Nanobody substitutions against a YtkA-like domain

The target was a YtkA-like domain-containing protein from Rhodobacterales.

Target sequence: MLSDGRIDVQVYATGNRDVRMDIQFMPDADAIESVDMRPDVNFAMVEMHMDGLTPPLELVEAGVWRVNLKLPMAGLWIVNVGFGEEFAEVQFDAP

Starting nanobody, numbered sequentially along the chain: QVQLVESGGGLVRPGGSLRLSCAASGSLFRRSYIGWYRQAPGKQRELVARIFPFGLTYYADSVKGRFTISRDNAKNAVYLQMNSLKPEDTAVYYCNAYLMTRDGEDYWGQGTQVTVSS

In silico complex, binder last:
Amino acid sequence: MLSDGRIDVQVYATGNRDVRMDIQFMPDADAIESVDMRPDVNFAMVEMHMDGLTPPLELVEAGVWRVNLKLPMAGLWIVNVGFGEEFAEVQFDAP
Amino acid sequence: QVQLVESGGGLVRPGGSLRLSCAASGSLFRRSYIGWYRQAPGKQRELVARIFPFGLTYYADSVKGRFTISRDNAKNAVYLQMNSLKPEDTAVYYCNAYLMTRDGEDYWGQGTQVTVSS
């Protein structure tokens, strides 16, 4: 569940450790410069120690970003997506 | 630029309890997952418990039901309540913070000794 309606994160774990994630950000009307703001994205495993993963980001259109990556391991993951001081956190399983 | 300070370690008899604290400076805390790790002499450092920014927790099998991790965002602190302590829990306990941003910043405390002995 997303805790902030201004950040919408959809994670699709499509098998074989492949992940697609879509990120939508709707900044306040007086913050038009933030349409160029790049999200901070970090993937971490929940049940074991590893350094976080910061994937390449694709800008689809203003305020809409996409990630495609293959995770190094299957299991329970969490991704943190931030825009400045606001962030969202999504738990997902990667088969 | 960010510091983690552990406290609460000490000597305790088997079956006793200790509460470890990890205090963080700066704005690191709110967006970090915080973990407690331990390292006994001659062994590799191991993850004991972890808590994520919105409160999801993880515990190693060896401590489940005995240890509880919690966080207080207002005080920038994480706690490890350690109950039913065993000699096997003897180790240096380290607080770790991982800032879940694009650059991924990893911070460690100095460690606090926990000794469980009769």

All structures and binding effects here were computed, not measured, and may be mistaken.

1. The substitution p.Pro53Ser was predicted to be beneficial and gave the new running best. This CDR2 position still rested against target Phe87, but traded packing on target Glu89 for a backbone hydrogen bond to it. Serine has the backbone NH that proline lacks, which probably explained the gain.

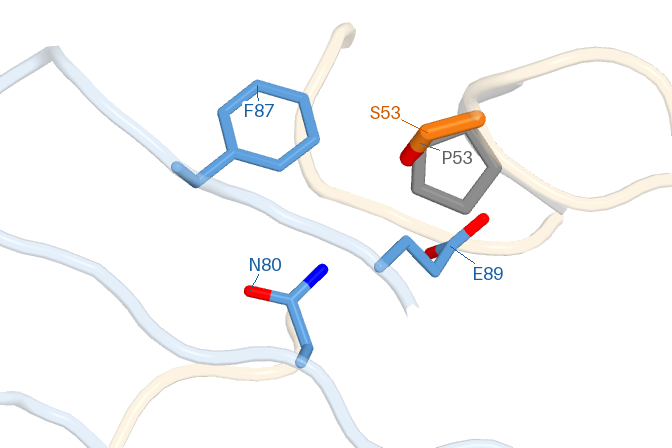
Binder p.Pro53Ser, with the old side chain in gray, the new in orange, and target Asn80, Phe87 and Glu89 in blue. These views use one predicted model apiece and draw its polar contacts as dashes; the text goes by what most predictions agree on, which may be fewer bonds.

2. With p.Arg50Tyr/p.Phe52Ile, predicted binding was greatly reduced. In CDR2, Arg50 had hydrogen-bonded to the target backbone at Met45, Val46 and Met48, while Phe52 had covered the target's hydrophobic Val46 and Ile78. The variant could not be placed reliably. Tyrosine probably could not replace arginine's fan of donors, though either substitution may have been responsible.

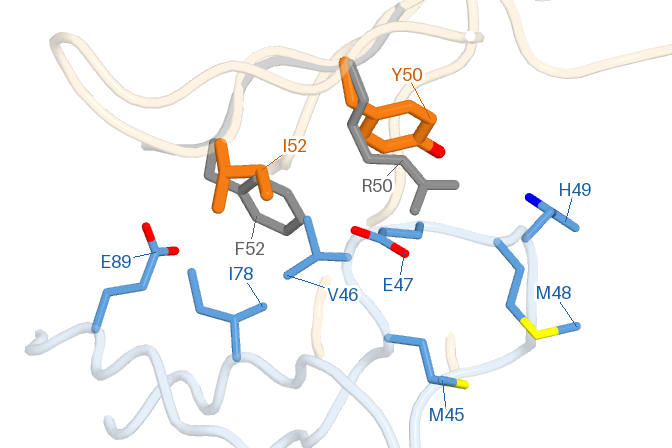
Binder p.Arg50Tyr/p.Phe52Ile overlaid on the earlier pose, near target Met45, Val46, Met48 and Ile78.

3. The p.Leu56Glu variant underperformed the running best in silico. Leucine in CDR2 had lain against target Val46 and Gln91, whereas glutamate only grazed target Ile78 and Gln91. A charged group seemed poorly suited to this largely nonpolar patch.

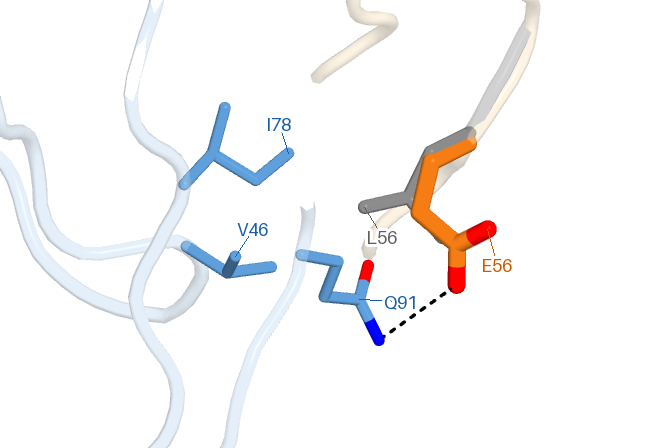
Binder p.Leu56Glu beside target Val46, Ile78 and Gln91.

4. The pair p.Phe52Trp/p.Gly104Ile was predicted to be severely damaging, and no dependable complex emerged. Tryptophan may have been too bulky for the site over target Val46 and Ile78. Replacing Gly104, which had only brushed target Asn42, could also have restricted the binder's CDR3.

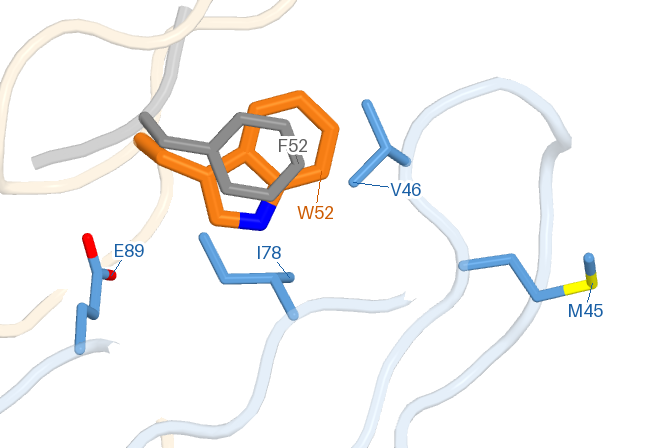
Binder p.Phe52Trp with target Met45, Val46, Ile78 and Glu89.

5. Predicted binding was sharply reduced by p.Phe52Val/p.Tyr98Leu, and the binding mode became uncertain. Valine offered less surface for target Val46 and Ile78. In CDR3, leucine lacked the hydroxyl of Tyr98, which had hydrogen-bonded to target Asn42 and the backbone of target Gly52. The two effects could not be separated.

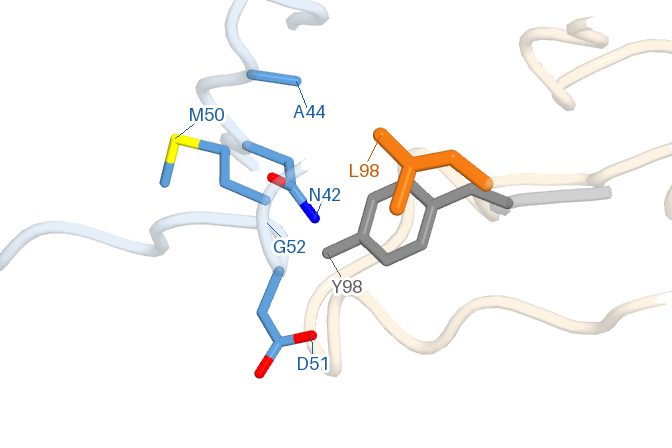
Binder p.Tyr98Leu near target Asn42, Ala44 and Gly52.

6. Together, p.Arg30Val/p.Met100Gln were predicted to be deleterious. Position 30 in CDR1 still met target Phe87, and position 100 in CDR3 still met target Asn42 and Asn80. However, binder Arg50 lost its hydrogen bond to the target Val46 backbone. That loss, or the cost of burying polar glutamine, may have contributed.

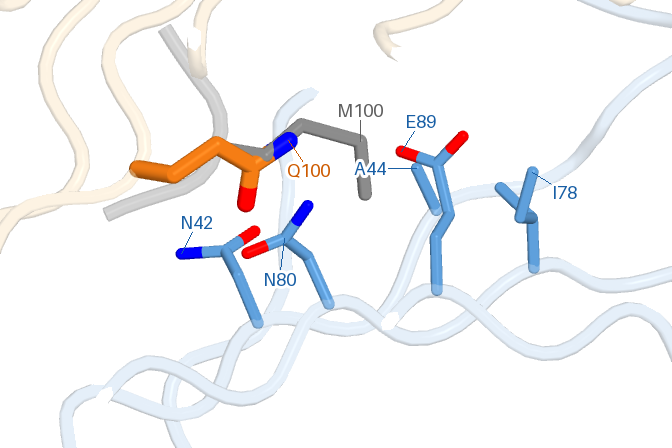
Binder p.Met100Gln among target Asn42, Ala44, Ile78 and Asn80.

7. The combination p.Tyr58Phe/p.Asn96Ser was predicted to be neutral and was not carried forward. The ring at binder position 58 still leaned on target Glu47, suggesting that its hydroxyl was dispensable. Binder position 96 gave up only a marginal contact with target His49.

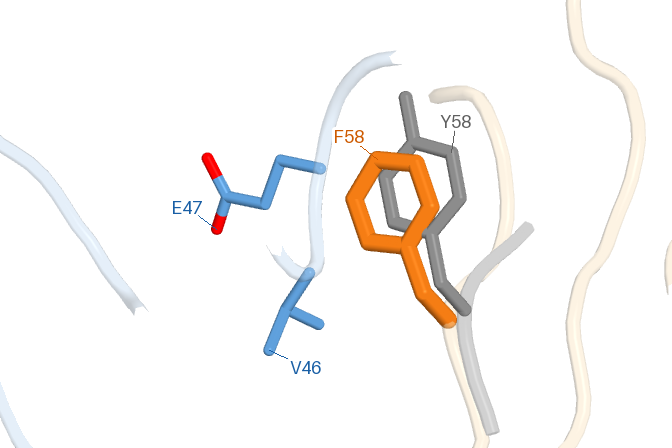
Binder p.Tyr58Phe beside target Val46 and Glu47.

8. A variant carrying p.Tyr58Thr/p.Tyr98Arg underperformed badly in silico and had no reliable placement. It removed the binder rings that had rested on target Glu47 and on target Asn42 and Gly52. Lost packing or difficulty accommodating a long, charged arginine could have accounted for the drop.

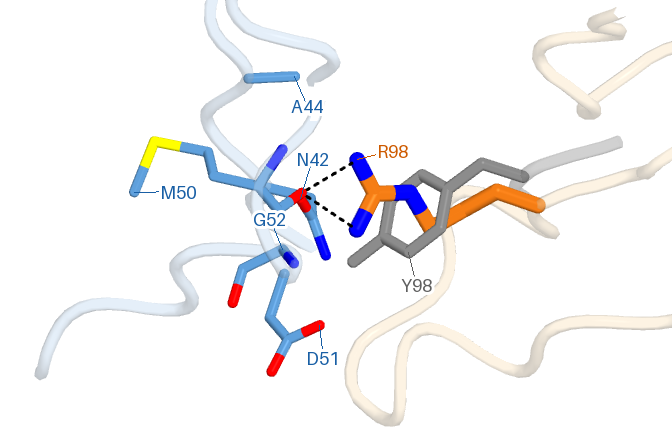
Binder p.Tyr98Arg near target Asn42, Asp51 and Gly52.

9. The substitutions p.Ser53Asp/p.Leu56Gln were predicted to be highly deleterious, leaving the geometry of the complex in doubt. Aspartate would have brought a negative charge close to target Glu89, while glutamine would have put a polar group against target Val46. Either mismatch could have been costly.

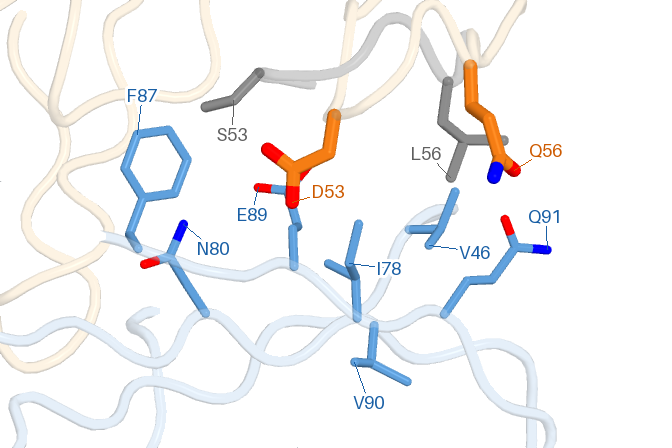
Binder p.Ser53Asp/p.Leu56Gln overlaid on the earlier pose, near target Val46, Phe87, Glu89 and Gln91.

10. With p.Leu99Ala/p.Asp106Glu, predicted binding was improved, and both CDR3 substitutions entered the running best. Binder Asp106 had scarcely reached target His49, but glutamate, one methylene longer, hydrogen-bonded to it. Binder position 99 remained at the fringe of target Asn42, and binder Met100 gained packing against target Ile78. The extra reach was a plausible cause, although this trial did not isolate it.

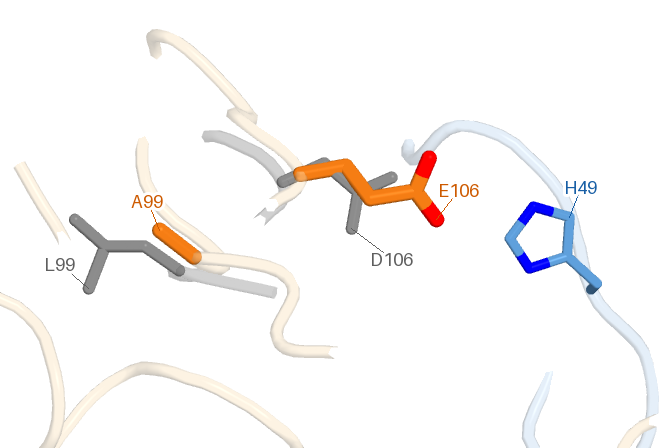
Binder p.Leu99Ala/p.Asp106Glu with target His49.

11. Predicted binding was essentially unchanged by p.Arg30Ile/p.Phe54Tyr, so the running best stood. Binder Ile30 maintained contact with target Phe87. Binder Tyr54 lay along target Phe87, Ala88 and Glu89 as phenylalanine had, and added a hydrogen bond to the Phe87 backbone without an evident net benefit.

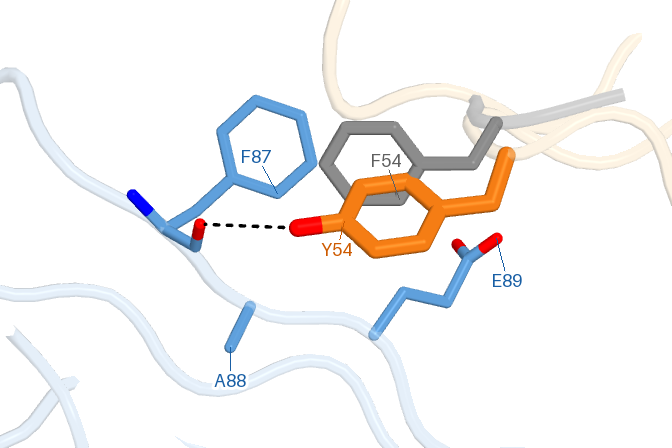
Binder p.Phe54Tyr alongside target Phe87, Ala88 and Glu89.

12. The CDR2 pair p.Leu56Tyr/p.Tyr58Pro was predicted to be strongly damaging. No trustworthy arrangement was found. Proline removed the ring that had met target Glu47 and may have distorted the binder's strand, while the larger residue at position 56 may have crowded target Val46 and Gln91.

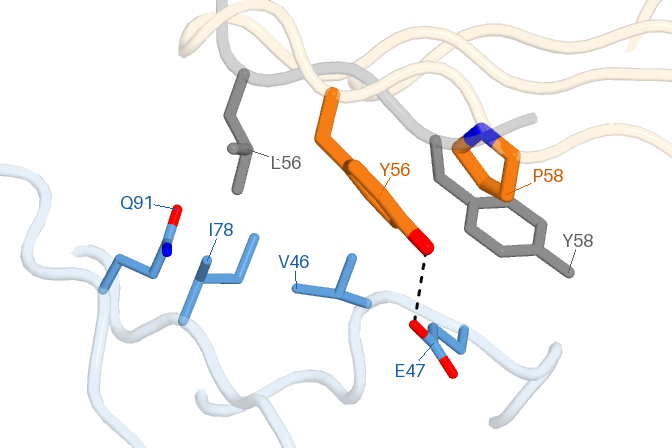
Binder p.Leu56Tyr/p.Tyr58Pro with target Val46, Glu47, Ile78 and Gln91.

13. After p.Arg30Glu/p.Arg31Trp in CDR1, predicted binding was drastically reduced and the binder's placement was unclear. Both arginines had touched target Phe87. Binder Arg31 had also formed a salt bridge with target Asp40, and hydrogen bonds to that residue's backbone and to target Asn80. Tryptophan was unlikely to sustain this network, and glutamate added negative charge near an already acidic surface.

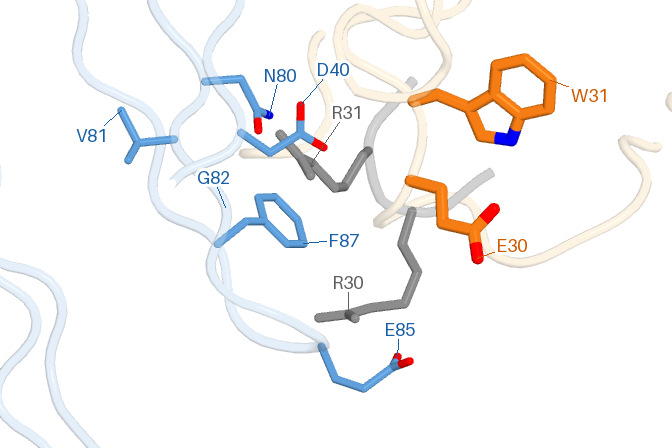
Binder p.Arg30Glu/p.Arg31Trp overlaid on the earlier pose, near target Asp40, Asn80, Glu85 and Phe87.

14. The p.Phe54Ser/p.Tyr98Asn variant outperformed the running best in silico and replaced it. Binder Ser54 gave up packing on target Phe87 and Ala88 but hydrogen-bonded to target Glu89 through both backbone and side chain. Binder Asn98 lost tyrosine's bonds and made no persistent contact. Meanwhile, binder Tyr33 settled against target Ala44, and binder Met100 against target Phe43. The smaller residues may have let their neighbours seat more closely, though neither could be credited alone.

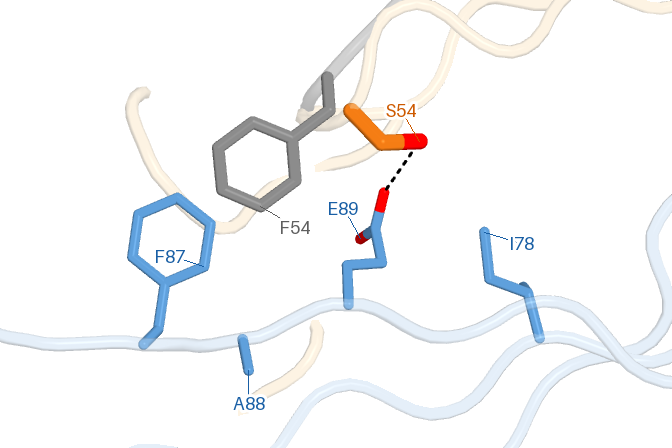
Binder p.Phe54Ser near target Phe87, Ala88 and Glu89.

15. On its own, p.Tyr33Met was predicted to be deleterious. This CDR1 position lost its hold on target Ala44, and binder Met100 lost contact with target Phe43 and Ile78. New packing of binder Arg31 on target Asn80 and a hydrogen bond from binder Ser53 to target Glu89 did not compensate. The rigid ring may have supported the surrounding interface better than flexible methionine.

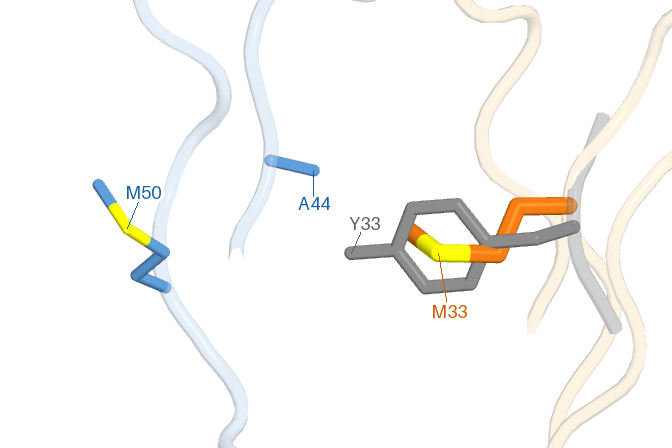
Binder p.Tyr33Met beside target Ala44 and Met50.

16. With p.Phe52Tyr/p.Ser54Leu, the design underperformed by a wide margin in silico. Binder Tyr52 kept its packing and added a hydrogen bond to the target Met45 backbone. Binder Leu54 reached target Phe87 but lacked serine's side-chain bond to target Glu89. Binder Leu56 also parted from target Val46, and binder Met100 from target Phe43 and Ala44, suggesting that local gains came at the expense of the wider fit.

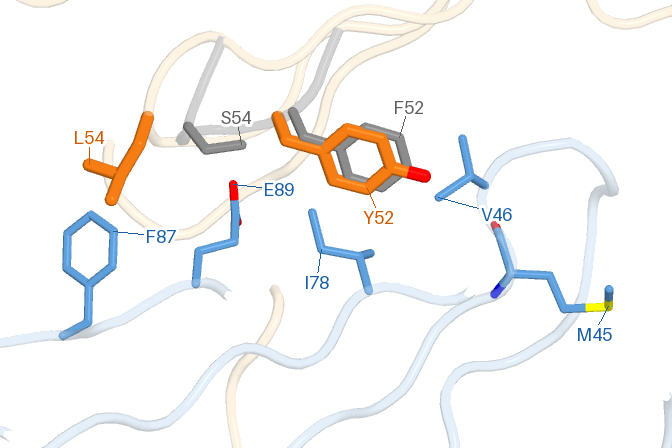
Binder p.Phe52Tyr/p.Ser54Leu with target Met45, Val46, Ile78, Phe87 and Glu89.

17. The pair p.Phe52Trp/p.Gly104Leu was predicted to be very damaging. Binder Trp52 extended its contacts to target Ala44, Met45 and Glu89, and binder Leu104 met target Asn42 and Gly52. Binder Met100 gained a backbone hydrogen bond to target Asn42 but left target Phe43. Binder Arg31 and Arg50 lost bonds to the target backbone at Asp40 and Val46, respectively. The added bulk probably displaced established interactions.

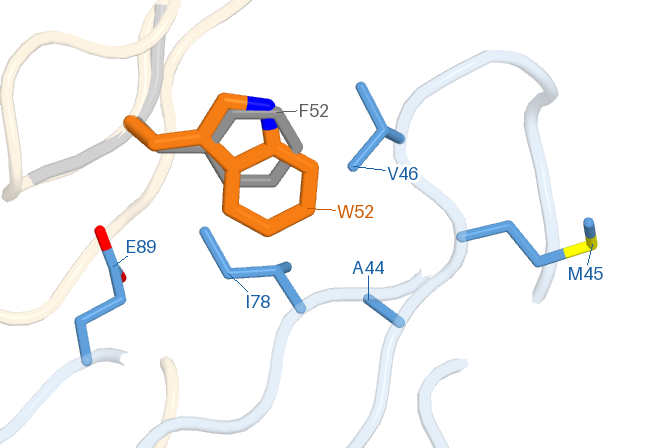
Binder p.Phe52Trp among target Ala44, Met45, Val46, Ile78 and Glu89.

The overall best design came from trial 14 and carried p.Pro53Ser/p.Phe54Ser/p.Tyr98Asn/p.Leu99Ala/p.Asp106Glu. It far outperformed the starting nanobody in silico, with an interface predicted at moderate confidence.

Final sequence: QVQLVESGGGLVRPGGSLRLSCAASGSLFRRSYIGWYRQAPGKQRELVARIFSSGLTYYADSVKGRFTISRDNAKNAVYLQMNSLKPEDTAVYYCNANAMTRDGEEYWGQGTQVTVSS

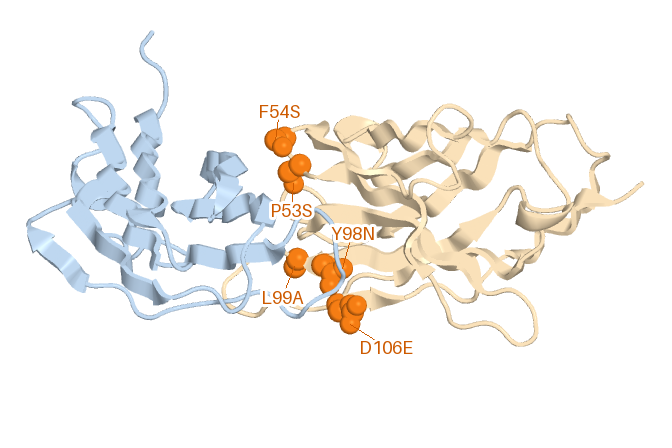
The final complex, with the target in pale blue, the binder in pale orange and side chains that differ from the start as orange spheres.

Against this target, the predictions favored a closely fitted hydrophobic patch bordered by hydrogen bonds. Binder Phe52 and Leu56 covered the area around target Val46, while aromatic Tyr33 and nonpolar Met100 of the binder met the strand containing target Ala44. Either tyrosine or phenylalanine at binder position 58 suited target Glu47. The favored polar partners were arginine at binder position 31 for target Asp40 and Asn80, arginine at 50 for the target backbone, and small serines at 53 and 54 for target Glu89. Binder Glu106 joined framework Tyr37, which was never varied, in holding target His49.

The predictions argued against proline at binder position 53, glutamate at 56 and methionine at 33, each compared in isolation. Every replacement of binder Phe52, larger or smaller, accompanied a steep predicted loss, although always alongside another substitution. With the same caveat, the predictions disfavored removing binder Arg31, Arg50 or the ring at 58, or placing an acidic side chain next to target Glu89.